Researcher: A tryptophan stands out from a helix at the site on our target, a bacterial cAMP-binding protein. The binder is a 63-residue minibinder with two helices.

Target sequence: MSESQAQHTHEHTQGDPRGDDAELAARLGESSLFTGLSEALLLRLARSGSVIDVKRNDFVFREGDSGDKVYLVLDGAIRISRTVPGMGEEALAVLRTGSAFGEMSLIDGSPRSADAKGHESSRLYVVNKQEMERLMFVDRTLAVDLLWKMVRILTNRLRQTNDKMTFLSVTGRFE

Starting binder: SYSKALKKMIKILKDALKFLKEVEKKITDKSAKEFVKKDSKRVERVIKKLEELFKELEEEEKQ

Modelled complex:
């Protein structure tokens, strides 16, 4: 079997989007954001999105950017950070395989509230906010379940940040 | 029910908003106060969105 047979195997894998989509759908279903979704919805998500590579220290987005995409870590790690007055840039999380980020734009439509960059070389699933909103519009169960997961993520992040701001307010009072 | 779940989500966020407002009052540094205000505004937008969805689901669930 020559290089043409290996090339054919490679092209068959890439030329069979349903097979690639099925593998991606399985990975999406293992994630915290999409766990519990039907196989049909997971496959639709896989077909609507794409996979990108991010090098260590490359930005996926910066605080203040307009946000129109939702991301899921397939491999590697993404560092989420935010500039905190009096402390500079503060790491909020290091997100690994199965973790989602950028989802808050689905809820509030506001610019990115943090930087996201490669903590190490990473591979990400990416889907447009518009496609997510379309799926949520036609499937109420999906919409409520996703919103519930997003609210939990938001409140956890706010709790972490507010603990730091509370500490600063007490320290600043005595300065 | 789905509307019950949304109502609970809204309550959780309103409690978080109340806490953020109290933290904001304690902060004197202008940039730190604006930092907390951004978070408060974000929570307010999420609450508004969920309240809209709650009203839609409540209407659909009435018998």
């Amino acid at each position: 079997m020559s290089e043409s047979q290996a090339q054919h195997t490679h092209e068959h894998t890439q030329g069979d989007p349903r097979g690639d989509d099925a593998e991606l759908a399985a990975r999406l279903g293992e994630s915290s954001l999409f766990t519990g979704l039907s196989e049909a919805l997971l496959l639709r998500l896989a077909r609507s999105g794409s996979v990108i590579d991010v090098k260590r220290n490359d930005f996926v987005f910066r605080e203040g950017d307009s946000g129109d995409k939702v991301y899921l870590v397939l491999d590697g790690a993404i560092r989420i950070s935010r500039t905190v007055p009096g402390m500079g840039e503060e790491a909020l999380a290091v997100l690994r395989t199965g973790s989602a980020f950028g989802e808050m734009s689905l809820i509030d439509g506001s610019p990115r509230s943090a930087d996201a960059k490669g903590h190490e070389s990473s591979r990400l699933y990416v889907v447009n906010k518009q496609e997510m909103e379309r799926l949520m519009f036609v499937d109420r169960t999906l919409a409520v379940d996703l919103l519930w997961k997003m609210v939990r993520i938001l409140t956890n992040r706010l709790r972490q940040t507010n603990d730091k701001m509370t500490f600063l307010s007490v320290t600043g009072r005595f300065e | 029910s789905y509307s019950k779940a949304l109502k609970k989500m809204i309550k959780i966020l309103k409690d978080a908003l109340k806490f953020l407002k109290e933290v904001e009052k304690k902060i004197t540094d202008k940039s730190a106060k604006e930092f907390v205000k951004k978070d408060s505004k974000r929570v307010e937008r999420v609450i508004k969105k969920l309240e809209e969805l709650f009203k839609e689901l409540e209407e659909e669930e009435k018998q």

Modeller: That is the target's Trp148, part of a hydrophobic stretch facing the binder's first helix. The second helix runs past the target's Arg82, Asp108 and Arg140. All structures and binding effects here are model predictions, and none should be taken as an experimental finding.

Researcher: How does the L50W mutant bind compared with the starting design?

Modeller: It is predicted to bind more weakly. Leu50, in the binder's second helix, rests against the target's Leu147. With tryptophan, the model cannot place the binder reliably, perhaps because the indole ring needs too much room. Leucine stays.

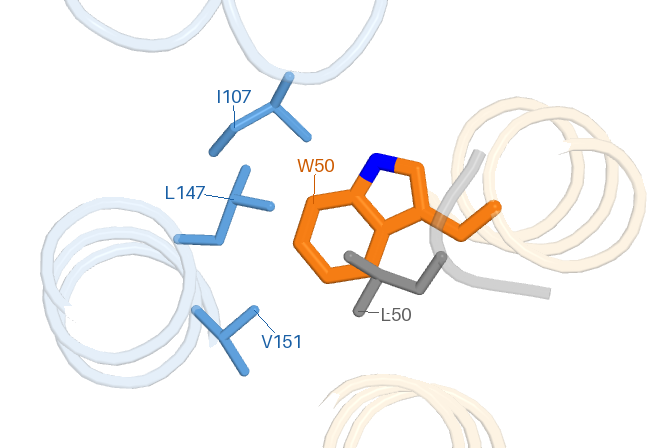
L50W beside the target's Ile107, Leu147 and Val151, with the old side chain gray, the new one orange and target residues blue. These views use one predicted model apiece and draw its polar contacts as dashes; some don't hold up in repeat predictions, and the text doesn't count them.

Researcher: What happens to binding with M9V?

Modeller: It likely goes down. Met9 extends from the first helix to the target's Val144, Leu147, Trp148 and Val151. The valine mutant has no dependable bound structure. A short, branched side chain probably cannot span that patch as flexible methionine does.

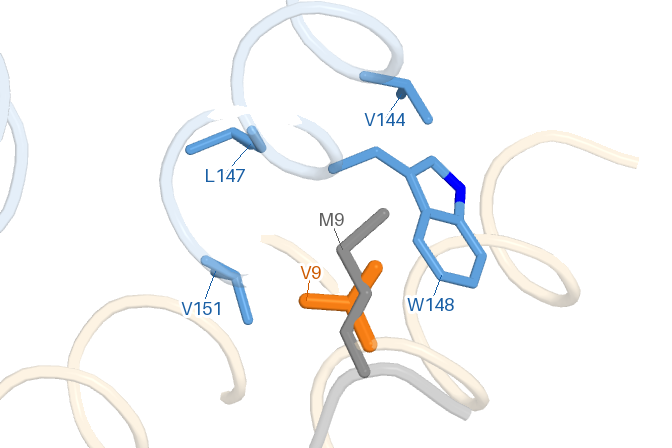
M9V with the target's Val144, Leu147, Trp148 and Val151.

Researcher: Is L20Y beneficial, detrimental or neutral?

Modeller: About neutral, by prediction. Leu20, in the first helix, touches the target's Asn162, whereas tyrosine meets Leu158 and Thr161. The binder's Val43 and Val46 also pick up the target's Leu158 and Leu154, respectively. The rearrangement brings no clear advantage, so leucine is kept.

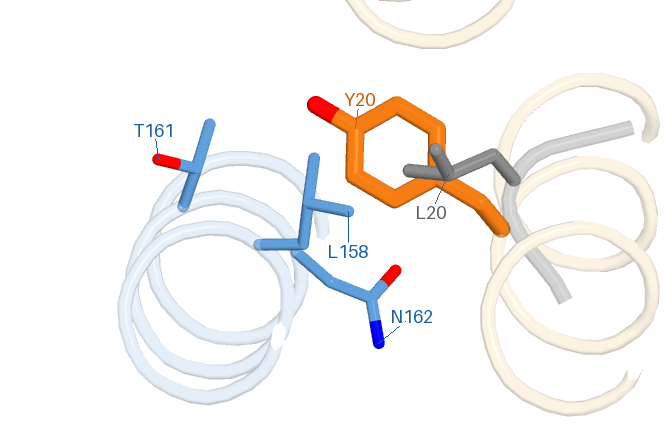
L20Y with the target's Leu158, Thr161 and Asn162.

Researcher: What is the net effect of V36I?

Modeller: Essentially none is expected. Valine and isoleucine both lie against the target's Met165 from the second helix. The extra carbon seems to fit without finding a new partner, and the starting design remains the current lead.

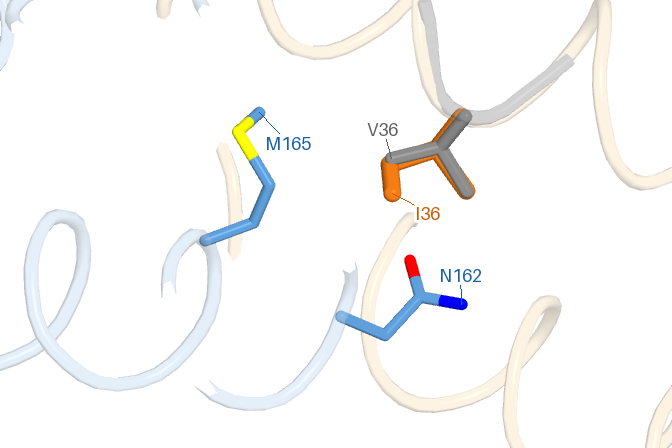
V36I with the target's Asn162 and Met165.

Researcher: How does S31G compare with the current lead?

Modeller: It is predicted to bind far more tightly. Ser31, early in the second helix, sits against the target's Pro85, while glycine only grazes Val84 and Pro85. The binder's Phe35 leaves Pro85, reaches the target's Leu92 and forms a backbone hydrogen bond with Arg82. The binder's Leu20 also gains the target's Leu158. Removing the side chain may let the helix settle closer to the target's strands. This mutant becomes the current lead.

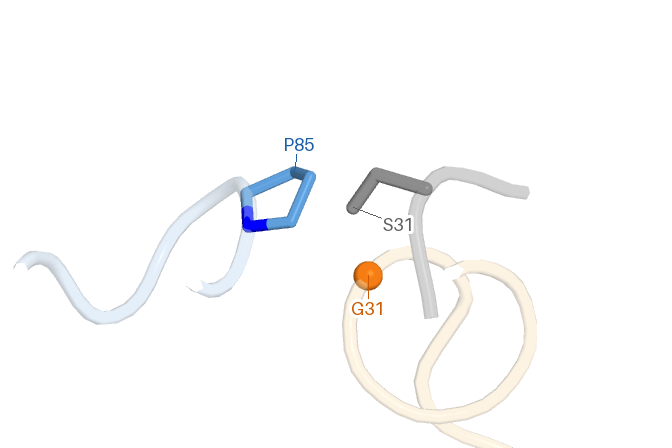
S31G beside the target's Pro85.

Researcher: What does Y2L do to binding?

Modeller: It likely goes up. At the start of the first helix, tyrosine contacts the target's Arg140, Thr141 and Val144, with a hydrogen bond to Thr141. Leucine keeps those neighbors without the bond, and the binder's Glu56 gains a salt bridge to Arg140. A compact side chain may leave that arginine better placed for pairing. Leu2 joins Gly31 in the current lead.

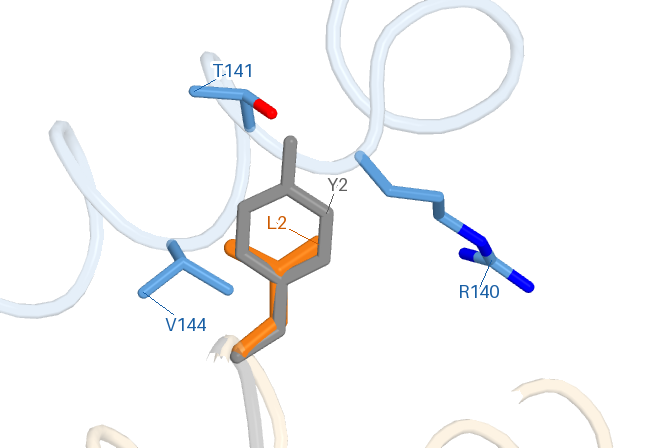
Y2L with the target's Arg140, Thr141 and Val144.

Researcher: Which label fits F35L?

Modeller: Detrimental, the model suggests. Phe35, in the second helix, touches the target's Arg82, Val84, Leu92 and Met165. Leucine retains contact with Arg82 and Val84 but loses the others and the backbone hydrogen bond. It seems too small to bridge strands and helix, and a new hydrogen bond from the binder's Arg42 to the target's Ser110 does not compensate.

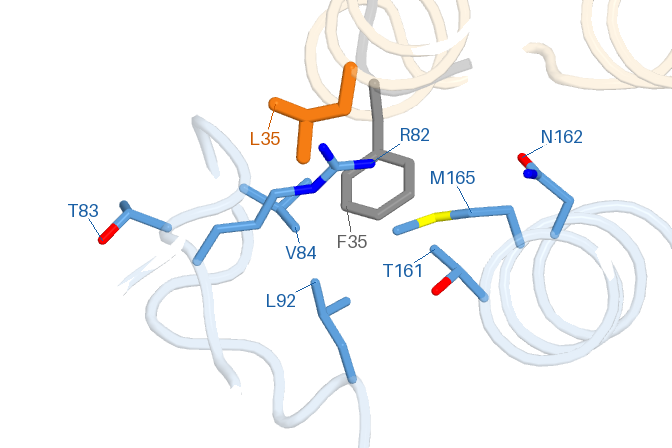
F35L with the target's Arg82, Val84, Leu92 and Met165.

Researcher: And the net result of F35W?

Modeller: A predicted loss in binding. Tryptophan keeps phenylalanine's neighbors and adds the target's Thr161 and Asn162, but the backbone hydrogen bond to Arg82 disappears. The larger ring may nudge the helix out of position, so touching more of the target need not mean fitting it better.

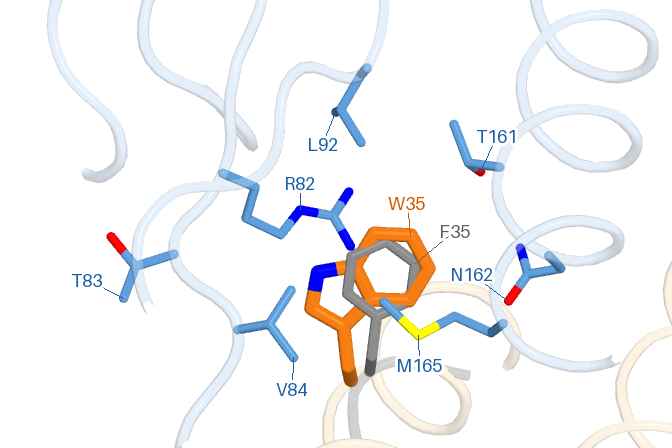
F35W with the target's Arg82, Val84, Leu92, Thr161, Asn162 and Met165.

Researcher: How does V36F bind relative to the current lead?

Modeller: Far more weakly, according to the prediction. In the current lead, Val36 only brushes the target's Asn162 and Met165, while phenylalanine presses against both. Since isoleucine was tolerated earlier, the likely trouble is a rigid ring propping the two proteins apart.

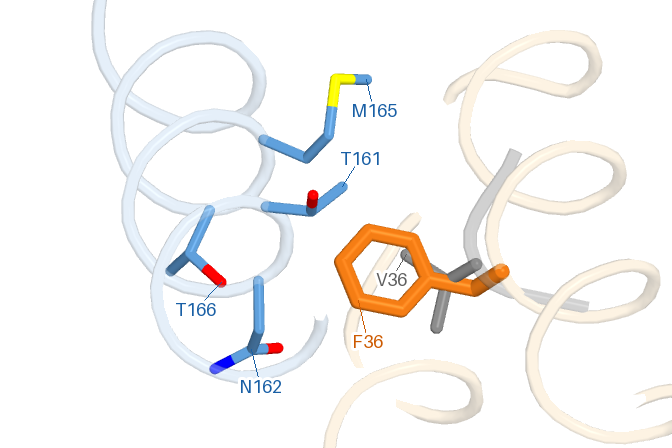
V36F with the target's Asn162 and Met165.

Researcher: Which way does binding move with F35D?

Modeller: It likely falls steeply. Aspartate might seem a partner for the target's Arg82, but no trustworthy bound arrangement emerges. Replacing the ring that covers the target's Val84, Leu92 and Met165 with a short, charged group probably sacrifices essential hydrophobic contact. Phe35 stays.

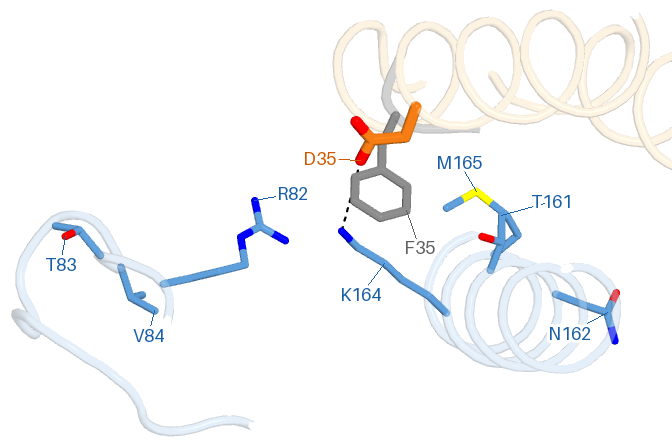
F35D with the target's Arg82, Val84 and Met165.

Researcher: How would you classify K49F?

Modeller: As detrimental in the prediction. Lys49, in the second helix, leans on the target's Ile107, and phenylalanine adds Leu147. Farther away, the binder's Asp29 and Ala32 meet the target's Phe174, while Phe35 loses its backbone bond to Arg82. The local gain may come at the price of shifting the binder.

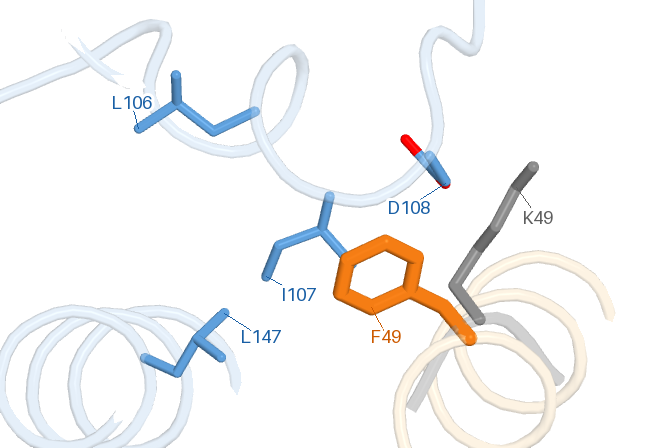
K49F with the target's Ile107 and Leu147.

Researcher: What is the overall effect of E34K?

Modeller: A net loss in modelled binding. Neither glutamate nor lysine at this second-helix position has a lasting target contact, so direct interactions do not explain it. The binder's Phe35 trades the target's Leu92 for Pro85, and its Asp29 and Ala32 meet the target's Phe174, hinting at an indirect shift.

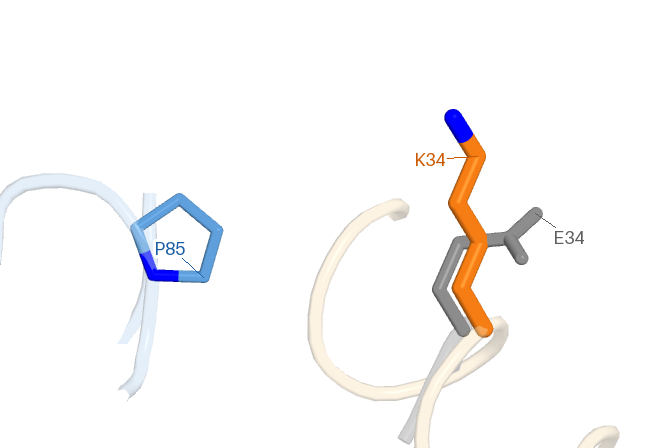
E34K near the target's Pro85.

Researcher: How does R42Y measure up against the current lead?

Modeller: It is expected to bind more weakly. Arg42, midway along the second helix, lies against the target's Met104, forms a salt bridge with Asp108 and hydrogen-bonds to Ser113. Tyrosine touches Met104, Asp108 and Leu154 but makes neither polar interaction. Its ring seems a poor replacement for a long, positive side chain.

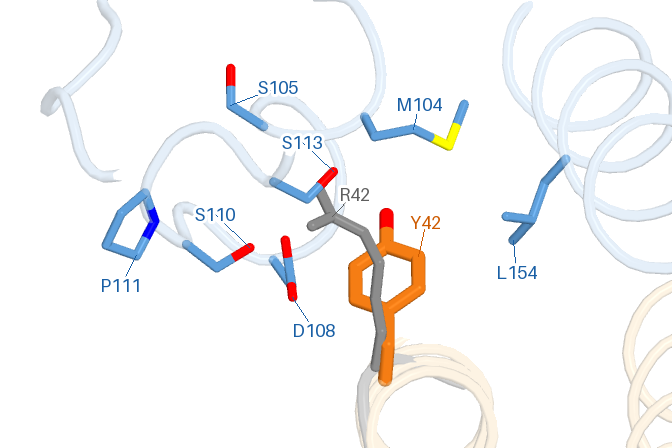
R42Y with the target's Met104, Asp108, Ser113 and Leu154.

Researcher: What becomes of binding with L2W?

Modeller: It likely drops sharply. Tryptophan still meets the target's Arg140 and Val144 but loses leucine's contact with Thr141, and the salt bridge from the binder's Glu56 to Arg140 goes too. Tyrosine also lacked that bridge, which suggests that aromatic bulk here disturbs the arginine's pairing.

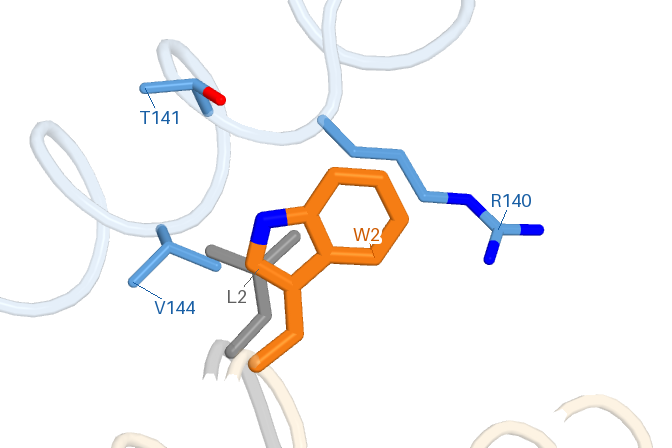
L2W with the target's Arg140, Thr141 and Val144.

Researcher: Does R42D count as beneficial, detrimental or neutral?

Modeller: Strongly detrimental, as computed. Aspartate keeps contact with the target's Met104 but loses arginine's bonds to Asp108 and Ser113. The binder's Arg45 and Val46 gain contact with Asp108 and Met104, respectively, without rescuing it. A negative charge near Asp108 is probably repelled, which would explain a heavier penalty than tyrosine's.

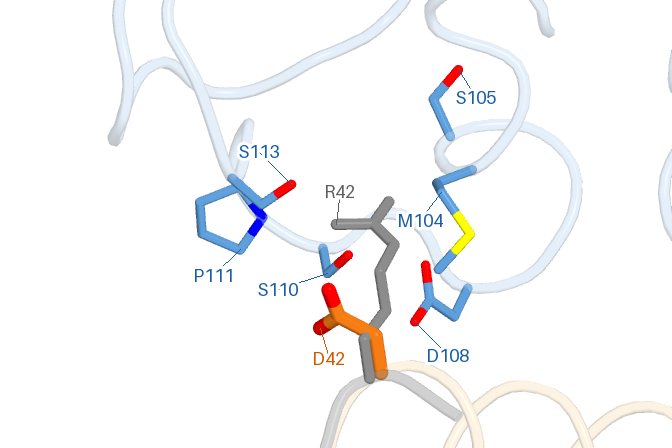
R42D with the target's Met104, Asp108 and Ser113.

Researcher: On balance, what does K8W do?

Modeller: It brings a large predicted loss in binding. Lys8, in the first helix, lies along the target's Trp148, an aromatic surface that suits both lysine's hydrocarbon stem and its positive tip. The new tryptophan finds no stable target contact, so the substitution apparently gives up a useful interaction for nothing.

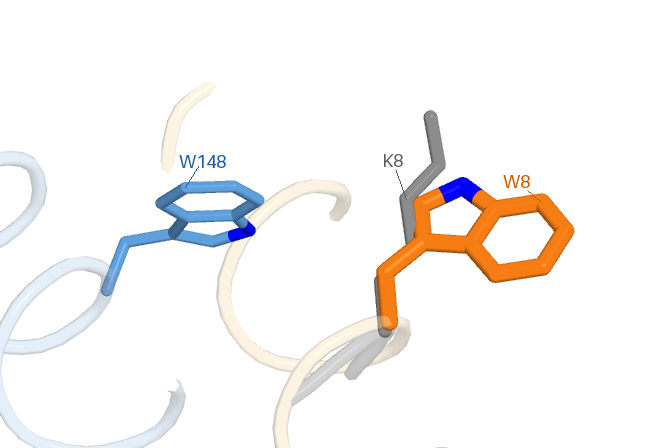
K8W beside the target's Trp148.

Researcher: How does G31S bind compared with the current lead?

Modeller: Much more weakly, the model predicts. Glycine skims the target's Val84 and Pro85, and the restored serine skims only Pro85. The binder's Ala32 meets the target's Phe174, and Phe35 loses its backbone bond to Arg82. This mirrors S31G and supports the idea that even a small side chain hinders close approach.

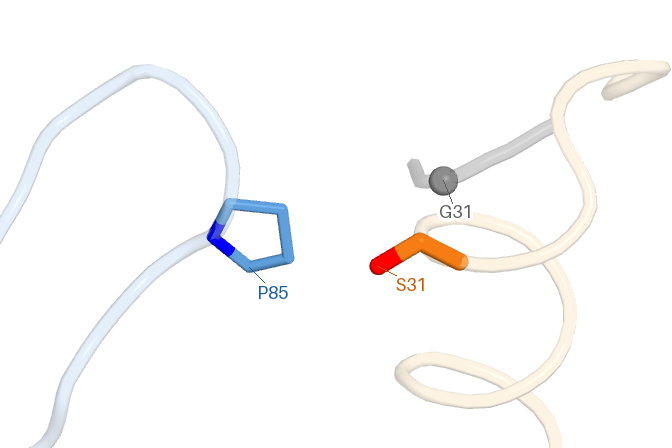
G31S beside the target's Pro85.

Researcher: What happens to binding in the E60G mutant?

Modeller: It likely decreases. Glu60, near the end of the second helix, forms a salt bridge with the target's Arg140, while glycine has no persistent contact. The lost charge pair is the simplest explanation, though glycine may also loosen the helix.

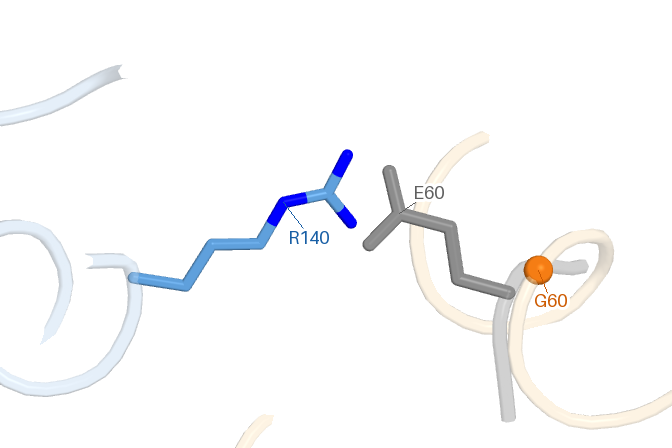
E60G beside the target's Arg140.

Researcher: Which label would you give A5Q?

Modeller: Beneficial, by prediction. Ala5, in the first helix, scarcely reaches the target's Val144 and Trp148. Glutamine lies against both and hydrogen-bonds to Trp148. Its length probably fills spare room while its amide finds a polar partner. The substitution is carried forward.

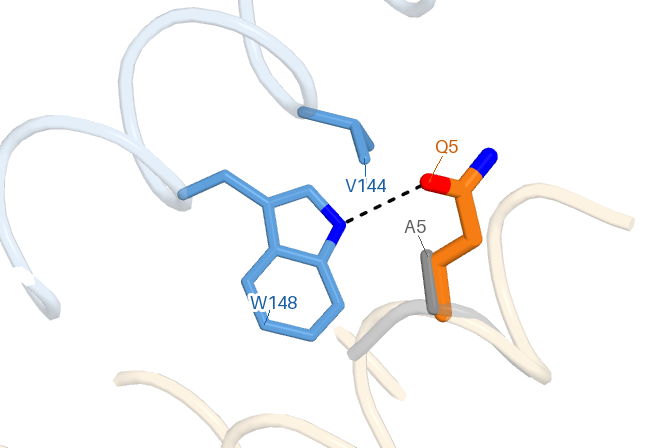
A5Q with the target's Val144 and Trp148.

Researcher: Which design comes out best overall?

Modeller: The one combining Y2L, A5Q and S31G. It is predicted to bind far better than the starting design, and its interface is modelled with confidence.

Final binder: SLSKQLKKMIKILKDALKFLKEVEKKITDKGAKEFVKKDSKRVERVIKKLEELFKELEEEEKQ

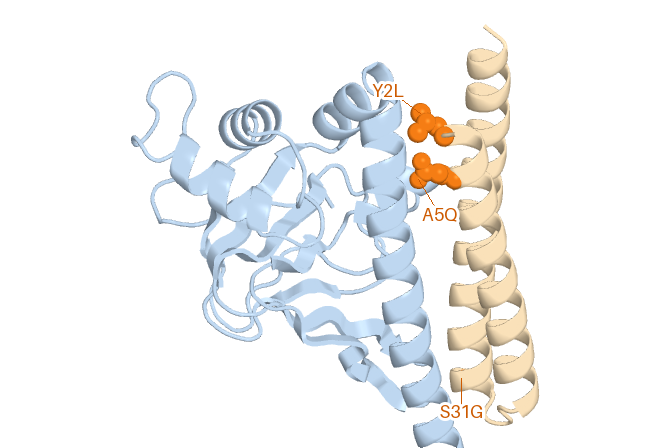
The final complex, with the target pale blue, the binder pale orange and side chains that differ from the start as orange spheres.

Researcher: What does this target want from a binder?

Modeller: On the binder's first helix, the predictions favor compact, hydrophobic Leu2, with Gln5, Lys8 and Met9 gathered around the target's Trp148 to supply a hydrogen bond and long, flexible side chains.

On the second helix, they favor glycine at 31 near the target's Pro85, and phenylalanine at 35 with its backbone bonded to the target's Arg82. A modest aliphatic residue suits 36, and leucine suits 50. Charge is best kept complementary, with Arg42 near the target's Asp108 and Ser113, and Glu60 facing its Arg140. The binder's Asp39, Arg45 and Glu56 also form salt bridges, though no mutant tests them.

The predictions argue against aromatic replacements at 2, 8, 36, 42, 49 and 50, shortening Met9, resizing Phe35, an acid at 35 or 42, and lysine at 34. Extra bulk often adds contacts here while lowering predicted binding, so the favored side chains are those that fit the available space and preserve the polar pairings around them.